Engineer: The surface this antibody Fv covers is mainly one helix and its neighbouring loops and strands, on a glyoxalase/bleomycin resistance/dioxygenase family protein.

The target is: MHANIARYGIILNSENFDECVAFYRDLFGLRELFKRDEDGFRLTCLEYGDGYLMIEQGGKAKSGIKSPEEGSFKLRFNVEDMAEALAKIRAWGIDAVITKNAWGRTINISDPDGNRVGVRDEAGFALQINA

The starting Fv is: VH: EVQLQESGPSLVKPSQTLSLTCSVTGDSISLLAWSWIRKFPGNKLEYMGYIAYNGKVIYHPSLKSRISITRDTSKNQHYLQLSSVTTEDTATYYCANEVDFYWGEGTLVTVSA VL: DIVLTQSPATLSVTPGDSVSLSCRASQSVDDLLHWYQQKSHESPRLLIKYMKTRESGIPSRFSGSGSGTDFTLSINSVETEDFGMYFCQQLNDYPYTFGGGTKLEIK

Predicted starting complex, target first:
């Protein structure tokens, strides 16, 4: 494929729509680009780095953490300050910790539908790609 | 800018319930958890507990049988209730946010017969 | 609960001196440690967050260092407005806990 890709995007189908929109928009501070409500079908499009995360009604929630077999994708947020991110996650009401790995630091949580979400130190990632 | 203001009675009798209100004003307050911290005579600080954005509460284990932290999001207020107080509960009570740890001005509550 | 031990309990200095205040944790708190200043009749004021990050508006004479269990607040060339109480707080485990404080006073 030789097309110039102007923007990347992810569509997340969510059963707990309002809770997932609040989770991504308010916990991570993502700017709302637009929303639609067409005869009860709702979507909210959020800024996600240089791309977008569009949350749409649909999907199936789990009352625990989805396995990779139940959801192959894992959203990741690279942040400048892992301790600040941890504080915001805990203030949201999620019991989380920072895990130290050889390649960097992570926080692993789930959204209101049980989808896996990761937070990663940007400085560590930048070192990996500039090595 | 977030502003925190504690309010409630400054004198409470032993065995009564201490009730305080924290009023929160400013931008982006819906993402903040709200905590209560008290400072005893002699400069000892105790983190009493908090209420998270999603409504989860966590209390200091020593207070768990007597403490209640609740909120009213429509009024941007959260509340501390501490039952069965004794003179040992005399302290300056502060509310604070959980992320940036801005503290209110504090209110002295004296428990005296 | 994680116990924070601050030393010394009192530190008497002359303005212009450089000082170090110690906070020792009973178990590792990683870099999840704050330093506060509290003057008489005032609320605690956050100085240093997450071990070493100076809060906006805090003079550069304040700095934090340490790791895991041993933490230091340094004040380079103490000024008259710096006298008061200093507290450390850990944010690693609930309940969050505070040190007993160090009083910085004029000699």
């Amino acid at each position: 494929m030789h097309a110039n890709i102007a923007r990347y995007g992810i569509i997340l189908n969510s059963e707990n729509f309002d809770e997932c929109v609040a989770f991504y928009r308010d916990l991570f501070g993502l700017r709302e680009l637009f929303k639609r409500d067409e005869d009860g079908f709702r979507l909210t499009c959020l800024e996600y780095g240089d791309g977008y995360l569009m949350i749409e009604q649909g999907g199936k929630a789990k009352s625990g953490i989805k396995s990779p077999e139940e959801g192959s994708f894992k959203l990741r947020f690279n942040v400048e300050d892992m301790a600040e991110a941890l504080a915001k996650i805990r203030a949201w009401g999620i019991d989380a910790v920072i895990t130290k790995n050889a390649w960097g630091r992570t926080i692993n949580i789930s959204d209101p539908d049980g989808n896996r979400v990761g937070v990663r130190d940007e400085a560590g990632f930048a070192l990996q790609i500039n090595a | 800018e977030v502003q925190l203001q504690e309010s409630g009675p400054s004198l409470v009798k032993p065995s009564q319930t201490l009730s305080l209100t924290c009023s929160v004003t400013g931008d982006s307050i819906s993402l903040l958890a709200w905590s209560w911290i008290r400072k005893f005579p002699g400069n000892k600080l105790e983190y009493m507990g908090y209420i998270a954005y999603n409504g989860k509460v966590i209390y200091h284990p020593s207070l768990k049988s007597r403490i209640s932290i609740t909120r009213d999001t429509s009024k941007n207020q959260h509340y501390l209730q501490l039952s069965s107080v004794t003179t040992e509960d005399t302290a300056t009570y502060y509310c604070a946010n959980e992320v940036d740890f801005y503290w209110g001005e504090g209110t002295l509550v004296t428990v005296s017969a | 609960d994680i116990v924070l031990t601050q030393s010394p309990a009192t530190l008497s200095v002359t303005p212009g001196d450089s000082v170090s205040l110690s906070c020792r944790a009973s178990q590792s708190v990683d870099d999840l440690l704050h330093w506060y200043q509290q003057k008489s009749h005032e609320s605690p004021r956050l100085l240093i967050k997450y071990m070493k990050t100076r809060e906006s508006g805090i003079p550069s004479r304040f700095s934090g260092s340490g790791s895991g269990t041993d933490f230091t607040l340094s004040i380079n060339s103490v000024e008259t407005e710096d006298f008061g109480m200093y507290f450390c707080q850990q944010l690693n485990d609930y309940p969050y806990t505070f040190g007993g404080g160090t009083k910085l006073e004029i000699k």

Analyst: All structures and outcomes here are predictions, with no measured affinities behind them. Binder residues carry HC or LC for heavy or light chain, and unprefixed residues are the target's. Numbering is sequential along each chain.

Engineer: What happens with HC Lys56Arg plus LC Thr53Arg?

Analyst: The lysine rests against Gly93, while the threonine has no lasting contact. The step is predicted to boost binding and becomes the reference, the design that substitutions build on. HC Arg56 adds a hydrogen bond to the Gly93 backbone, LC Arg53 forms a salt bridge with Asp81, and LC Lys49 gains one with Glu84. Positive charge probably suits this acidic patch, though neither substitution is isolated.

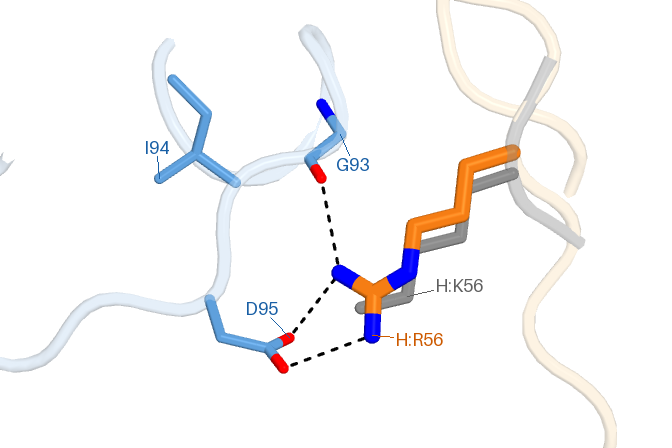
HC Lys56Arg beside Gly93, Ile94 and Asp95, with the old side chain gray, the new one orange and target residues blue. Only one of the repeated predictions is pictured each time, with dashes for its possible hydrogen bonds; a bond that most other predictions lack is treated as absent in the text.

Engineer: And LC Leu32Tyr with LC Arg53Lys?

Analyst: The leucine touches Ala83, and the arginine pairs with Asp81. Binding is predicted to diminish sharply. Yet the tyrosine reaches Ala83 and Leu86, and the lysine pairs with Asp81 and Glu84, so the contacts do not explain the loss.

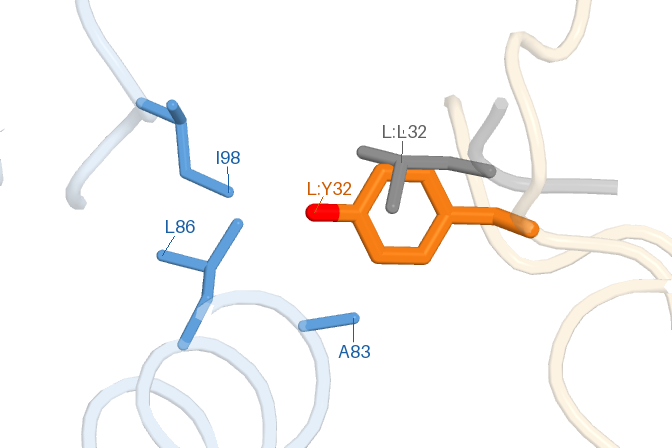
LC Leu32Tyr beside Ala83, Leu86 and Ile98.

Engineer: What about HC Ala52Val?

Analyst: The alanine grazes Arg90 through Gly93, where the helix ends. Valine is predicted to be very harmful. No reliable bound arrangement emerges, but there may be too little room for a branched side chain.

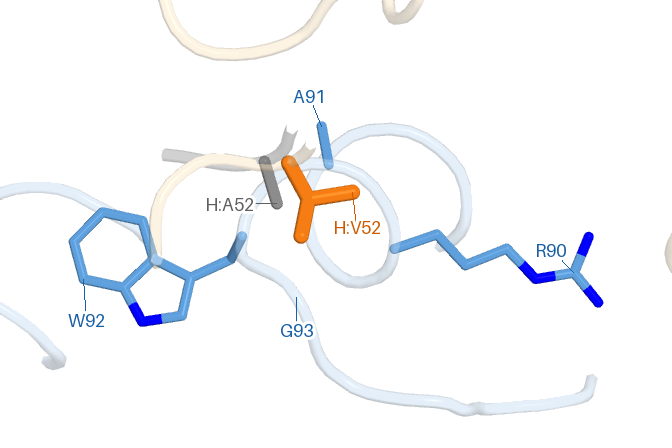
HC Ala52Val beside Arg90, Ala91, Trp92 and Gly93.

Engineer: How about HC Ala52Met with HC Val99Arg?

Analyst: That alanine skims the helix end, and the valine lies against Lys88. This pair is predicted to diminish binding greatly. The complex cannot be placed confidently. Crowding at HC 52 would fit both replacements there, and an arginine near Lys88 could add repulsion.

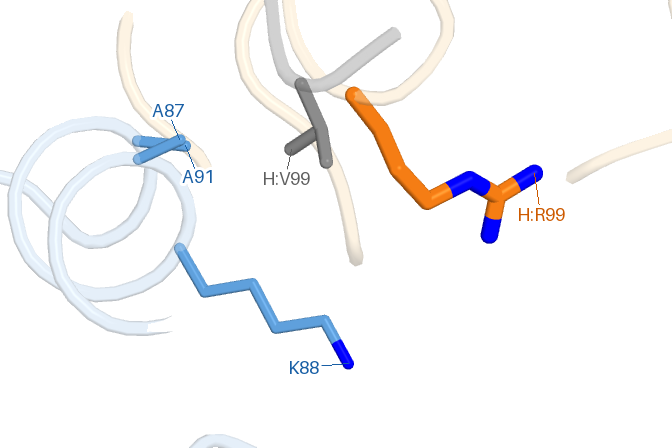
HC Val99Arg, overlaid on the reference pose, beside Ala87, Lys88 and Ala91.

Engineer: What does LC Asp31Tyr do?

Analyst: The aspartate forms a salt bridge with Arg105. The substitution is predicted to be helpful and joins the reference. Tyrosine hydrogen-bonds to the Ala83 backbone and lies against Ala83 and Arg105. Nearby, LC Leu32 gains contact with Ile98, while LC Asp30 loses its bridge to Lys100. A broad ring with a polar tip apparently offers more than those charge pairs.

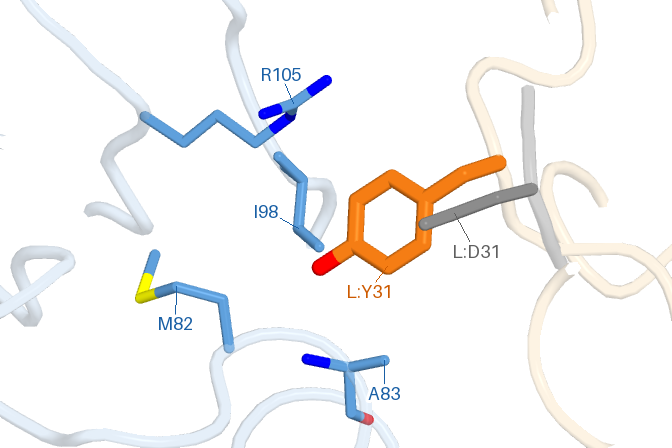
LC Asp31Tyr beside Ala83, Ile98 and Arg105.

Engineer: And LC Tyr31Leu with LC Tyr96Asn?

Analyst: LC Tyr31 holds Ala83 and Arg105, and LC Tyr96 hydrogen-bonds to Arg90. The step is predicted to be harmful. Leucine only brushes Arg105, asparagine makes no stable contact, and LC Leu32 loses Ile98, although HC Leu31 gains Trp92. Both replacements probably lack the tyrosines' reach.

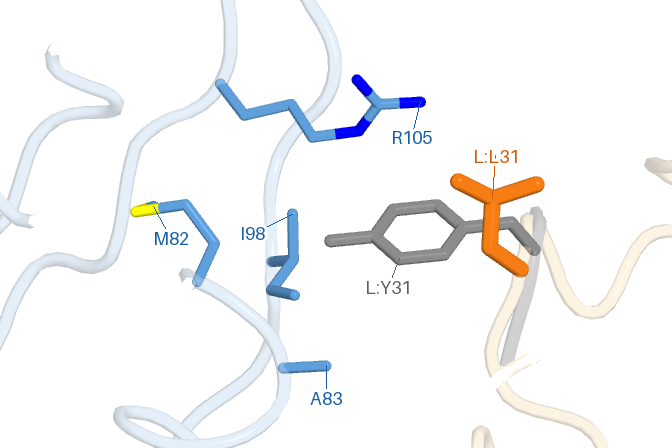
LC Tyr31Leu beside Ala83, Ile98 and Arg105.

Engineer: What comes of HC Tyr50Asp with LC Arg53His?

Analyst: The tyrosine hydrogen-bonds to the Arg90 backbone, and the arginine pairs with Asp81. Together the substitutions are predicted to be severely harmful. There is no dependable model of the complex, but aspartate may be too short for that bond, and a mostly neutral histidine would pair poorly with an acid.

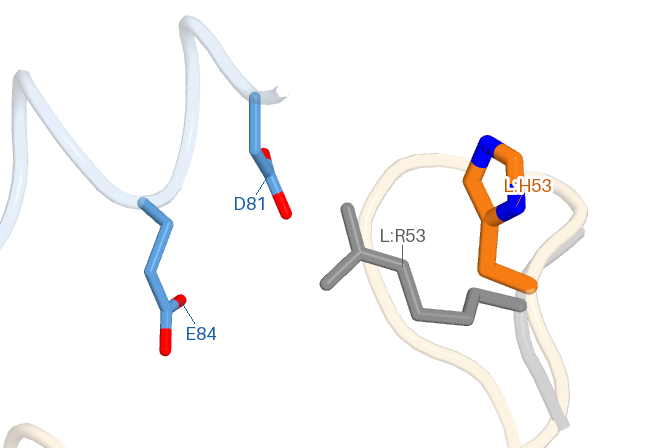
LC Arg53His, overlaid on the reference pose, beside Asp81 and Glu84.

Engineer: What about LC Tyr96Arg alone?

Analyst: The tyrosine makes its hydrogen bond to Arg90. Replacing it is predicted to diminish binding. The new arginine puts a positive charge near Arg90, so the lost bond and repulsion may both contribute.

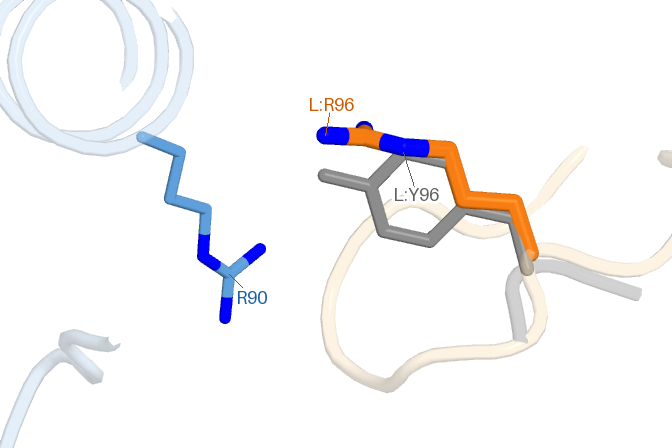
LC Tyr96Arg beside Arg90.

Engineer: How do HC Tyr53Phe and LC Leu32Arg fare?

Analyst: The tyrosine touches Trp92 and bonds backbone to backbone with Ala91, while the leucine sits against Ala83 and Ile98. Binding is predicted to diminish steeply. The bound geometry is uncertain. A charge in the leucine's nonpolar setting is a plausible cause, but the lost hydroxyl cannot be excluded.

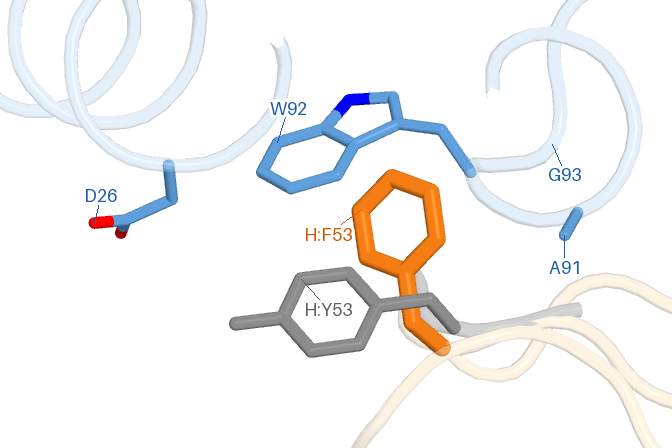
HC Tyr53Phe, overlaid on the reference pose, beside Asp26, Ala91 and Trp92.

Engineer: And HC Arg56Asn with LC Tyr94Glu?

Analyst: In the current reference, the arginine bonds to the Gly93 backbone and pairs with Asp95, while the tyrosine just brushes Arg90. This step is predicted to be very harmful. Asparagine scarcely reaches Gly93, glutamate sits near Asp95, and HC Val99 loses Lys88. Trading attraction for repulsion around Asp95 is a likely reason.

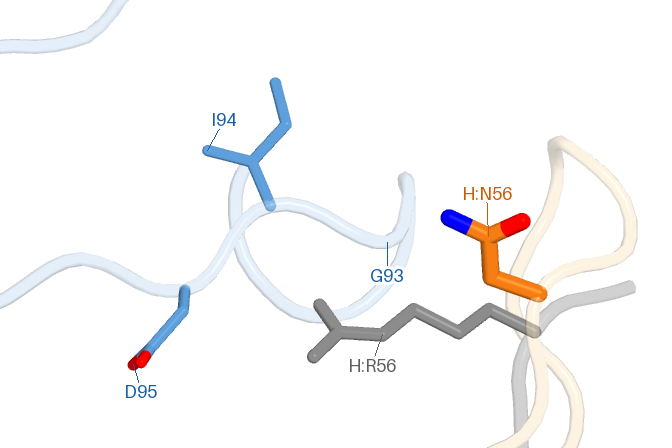
HC Arg56Asn beside Gly93, Ile94 and Asp95.

Engineer: What about HC Arg56Phe with LC Tyr31Leu?

Analyst: The arginine engages Gly93 and Asp95, and the tyrosine Ala83 and Arg105. The combination is predicted to diminish binding. Phenylalanine rests on Gly93 without either polar interaction, leucine only grazes the tyrosine's partners, and LC Leu32 again loses Ile98. Either site could account for the decline.

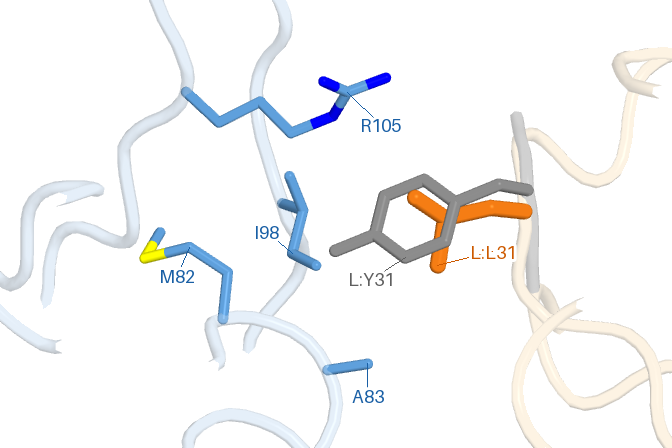
LC Tyr31Leu beside Met82, Ala83, Ile98 and Arg105.

Engineer: What happens with HC Tyr53Ile and HC Asn54Thr?

Analyst: The tyrosine has its backbone bond to Ala91 and touches Trp92, and the asparagine hydrogen-bonds to the Trp92 backbone. The pair is predicted to boost binding, and both enter the reference. Isoleucine keeps the tyrosine's contacts and also nestles against Ala91. Threonine gives up a backbone-to-backbone bond, but still bonds to the Trp92 backbone and now leans on that residue. HC Arg56 also settles against Gly93. Compact, branched side chains may fit this helix end more closely, though the credit cannot be divided.

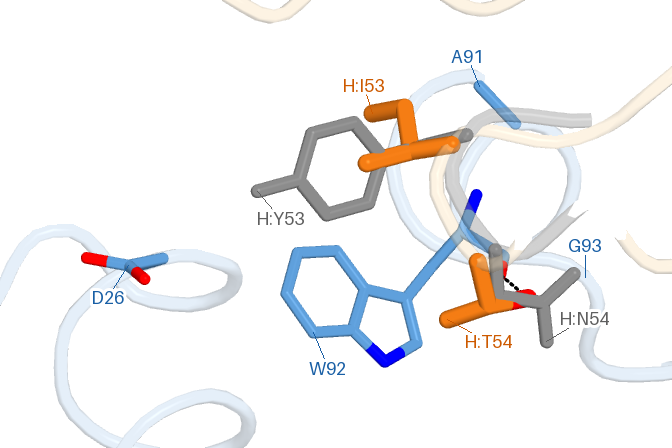
HC Tyr53Ile and HC Asn54Thr beside Ala91, Trp92 and Gly93.

Engineer: And LC Tyr94Arg?

Analyst: That tyrosine now has no persistent contact. The substitution is predicted to be harmless, with no real gain, so the reference stays. Arginine lies near Arg90, a like charge that is perhaps tolerated because, unlike at LC 96, no hydrogen bond is sacrificed.

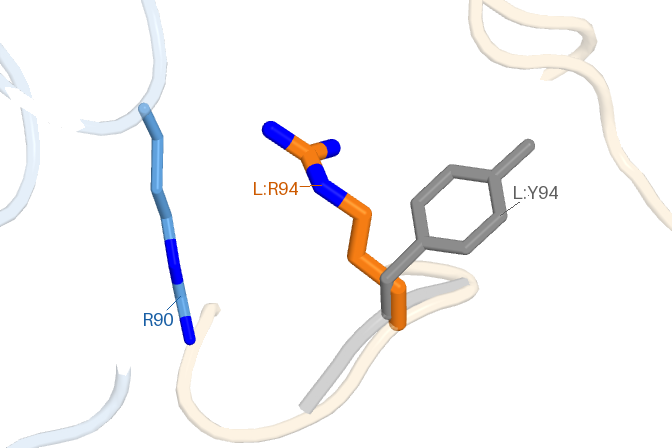
LC Tyr94Arg beside Arg90.

Engineer: What do LC Asp30Tyr and LC Leu91Phe do?

Analyst: The aspartate forms a salt bridge with Arg105, and the leucine's backbone hydrogen-bonds to Arg90. This step is predicted to be highly harmful. Tyrosine merely skims Ile98, Lys100 and Arg105, phenylalanine keeps the backbone bond, and LC Lys49 loses its bridge to Glu84. The missing charge pairs may explain the drop, though the larger ring at LC 91 could also disturb the fit.

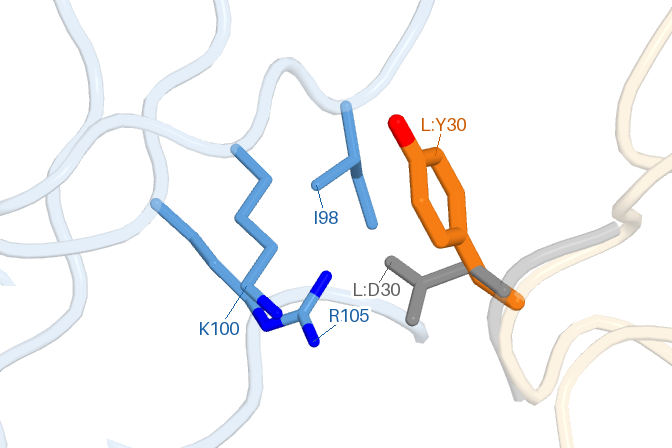
LC Asp30Tyr beside Ile98, Lys100 and Arg105.

Engineer: How about HC Ile58Asn with LC Arg54Leu?

Analyst: Neither original residue touches the target consistently. Predicted binding is about unchanged, and the reference stands. Asparagine grazes Asp95, leucine makes no lasting contact, and HC Tyr50 stops resting against Arg90. Both positions seem peripheral.

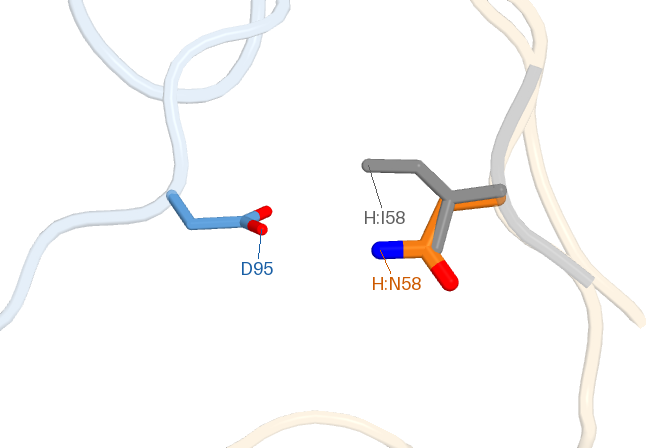
HC Ile58Asn beside Asp95.

Engineer: Which design is best overall?

Analyst: The one carrying HC Tyr53Ile, HC Asn54Thr, HC Lys56Arg, LC Asp31Tyr and LC Thr53Arg. It is predicted to bind far better than the starting Fv, with a confidently modelled interface.

Its sequence is: VH: EVQLQESGPSLVKPSQTLSLTCSVTGDSISLLAWSWIRKFPGNKLEYMGYIAITGRVIYHPSLKSRISITRDTSKNQHYLQLSSVTTEDTATYYCANEVDFYWGEGTLVTVSA VL: DIVLTQSPATLSVTPGDSVSLSCRASQSVDYLLHWYQQKSHESPRLLIKYMKRRESGIPSRFSGSGSGTDFTLSINSVETEDFGMYFCQQLNDYPYTFGGGTKLEIK

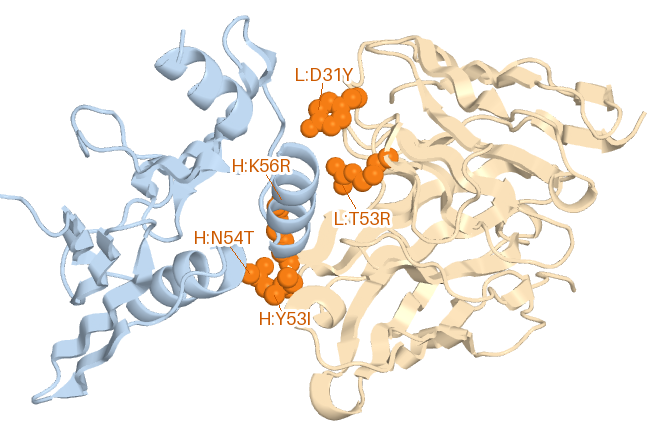
The whole final complex, with the target pale blue, the binder pale orange and side chains that differ from the start as orange spheres.

Engineer: So what does this target want from a binder?

Analyst: The predictions favor a close fit along the helix, flanked by complementary charges. At the helix end, that means a small HC Ala52 and compact, branched HC Ile53 and HC Thr54 against Ala91 and Trp92. Arg90 takes hydrogen bonds from HC Tyr50, LC Tyr96 and the backbone of LC 91 and LC 92. Around Ala83, the preference is for a hydrogen-bonding aromatic at LC 31 and a nonpolar leucine at LC 32. On the flanks, HC Arg56 meets Asp95, LC Arg53 and LC Lys49 cover the Asp81 and Glu84 patch, and LC Asp30 meets Arg105.

The predictions disfavor extra bulk at HC 52 and arginine at LC 96. Less certainly, since those substitutions come in pairs, they also argue against a large or charged residue at LC 32, an acid near Asp95, and giving up those flanking salt bridges.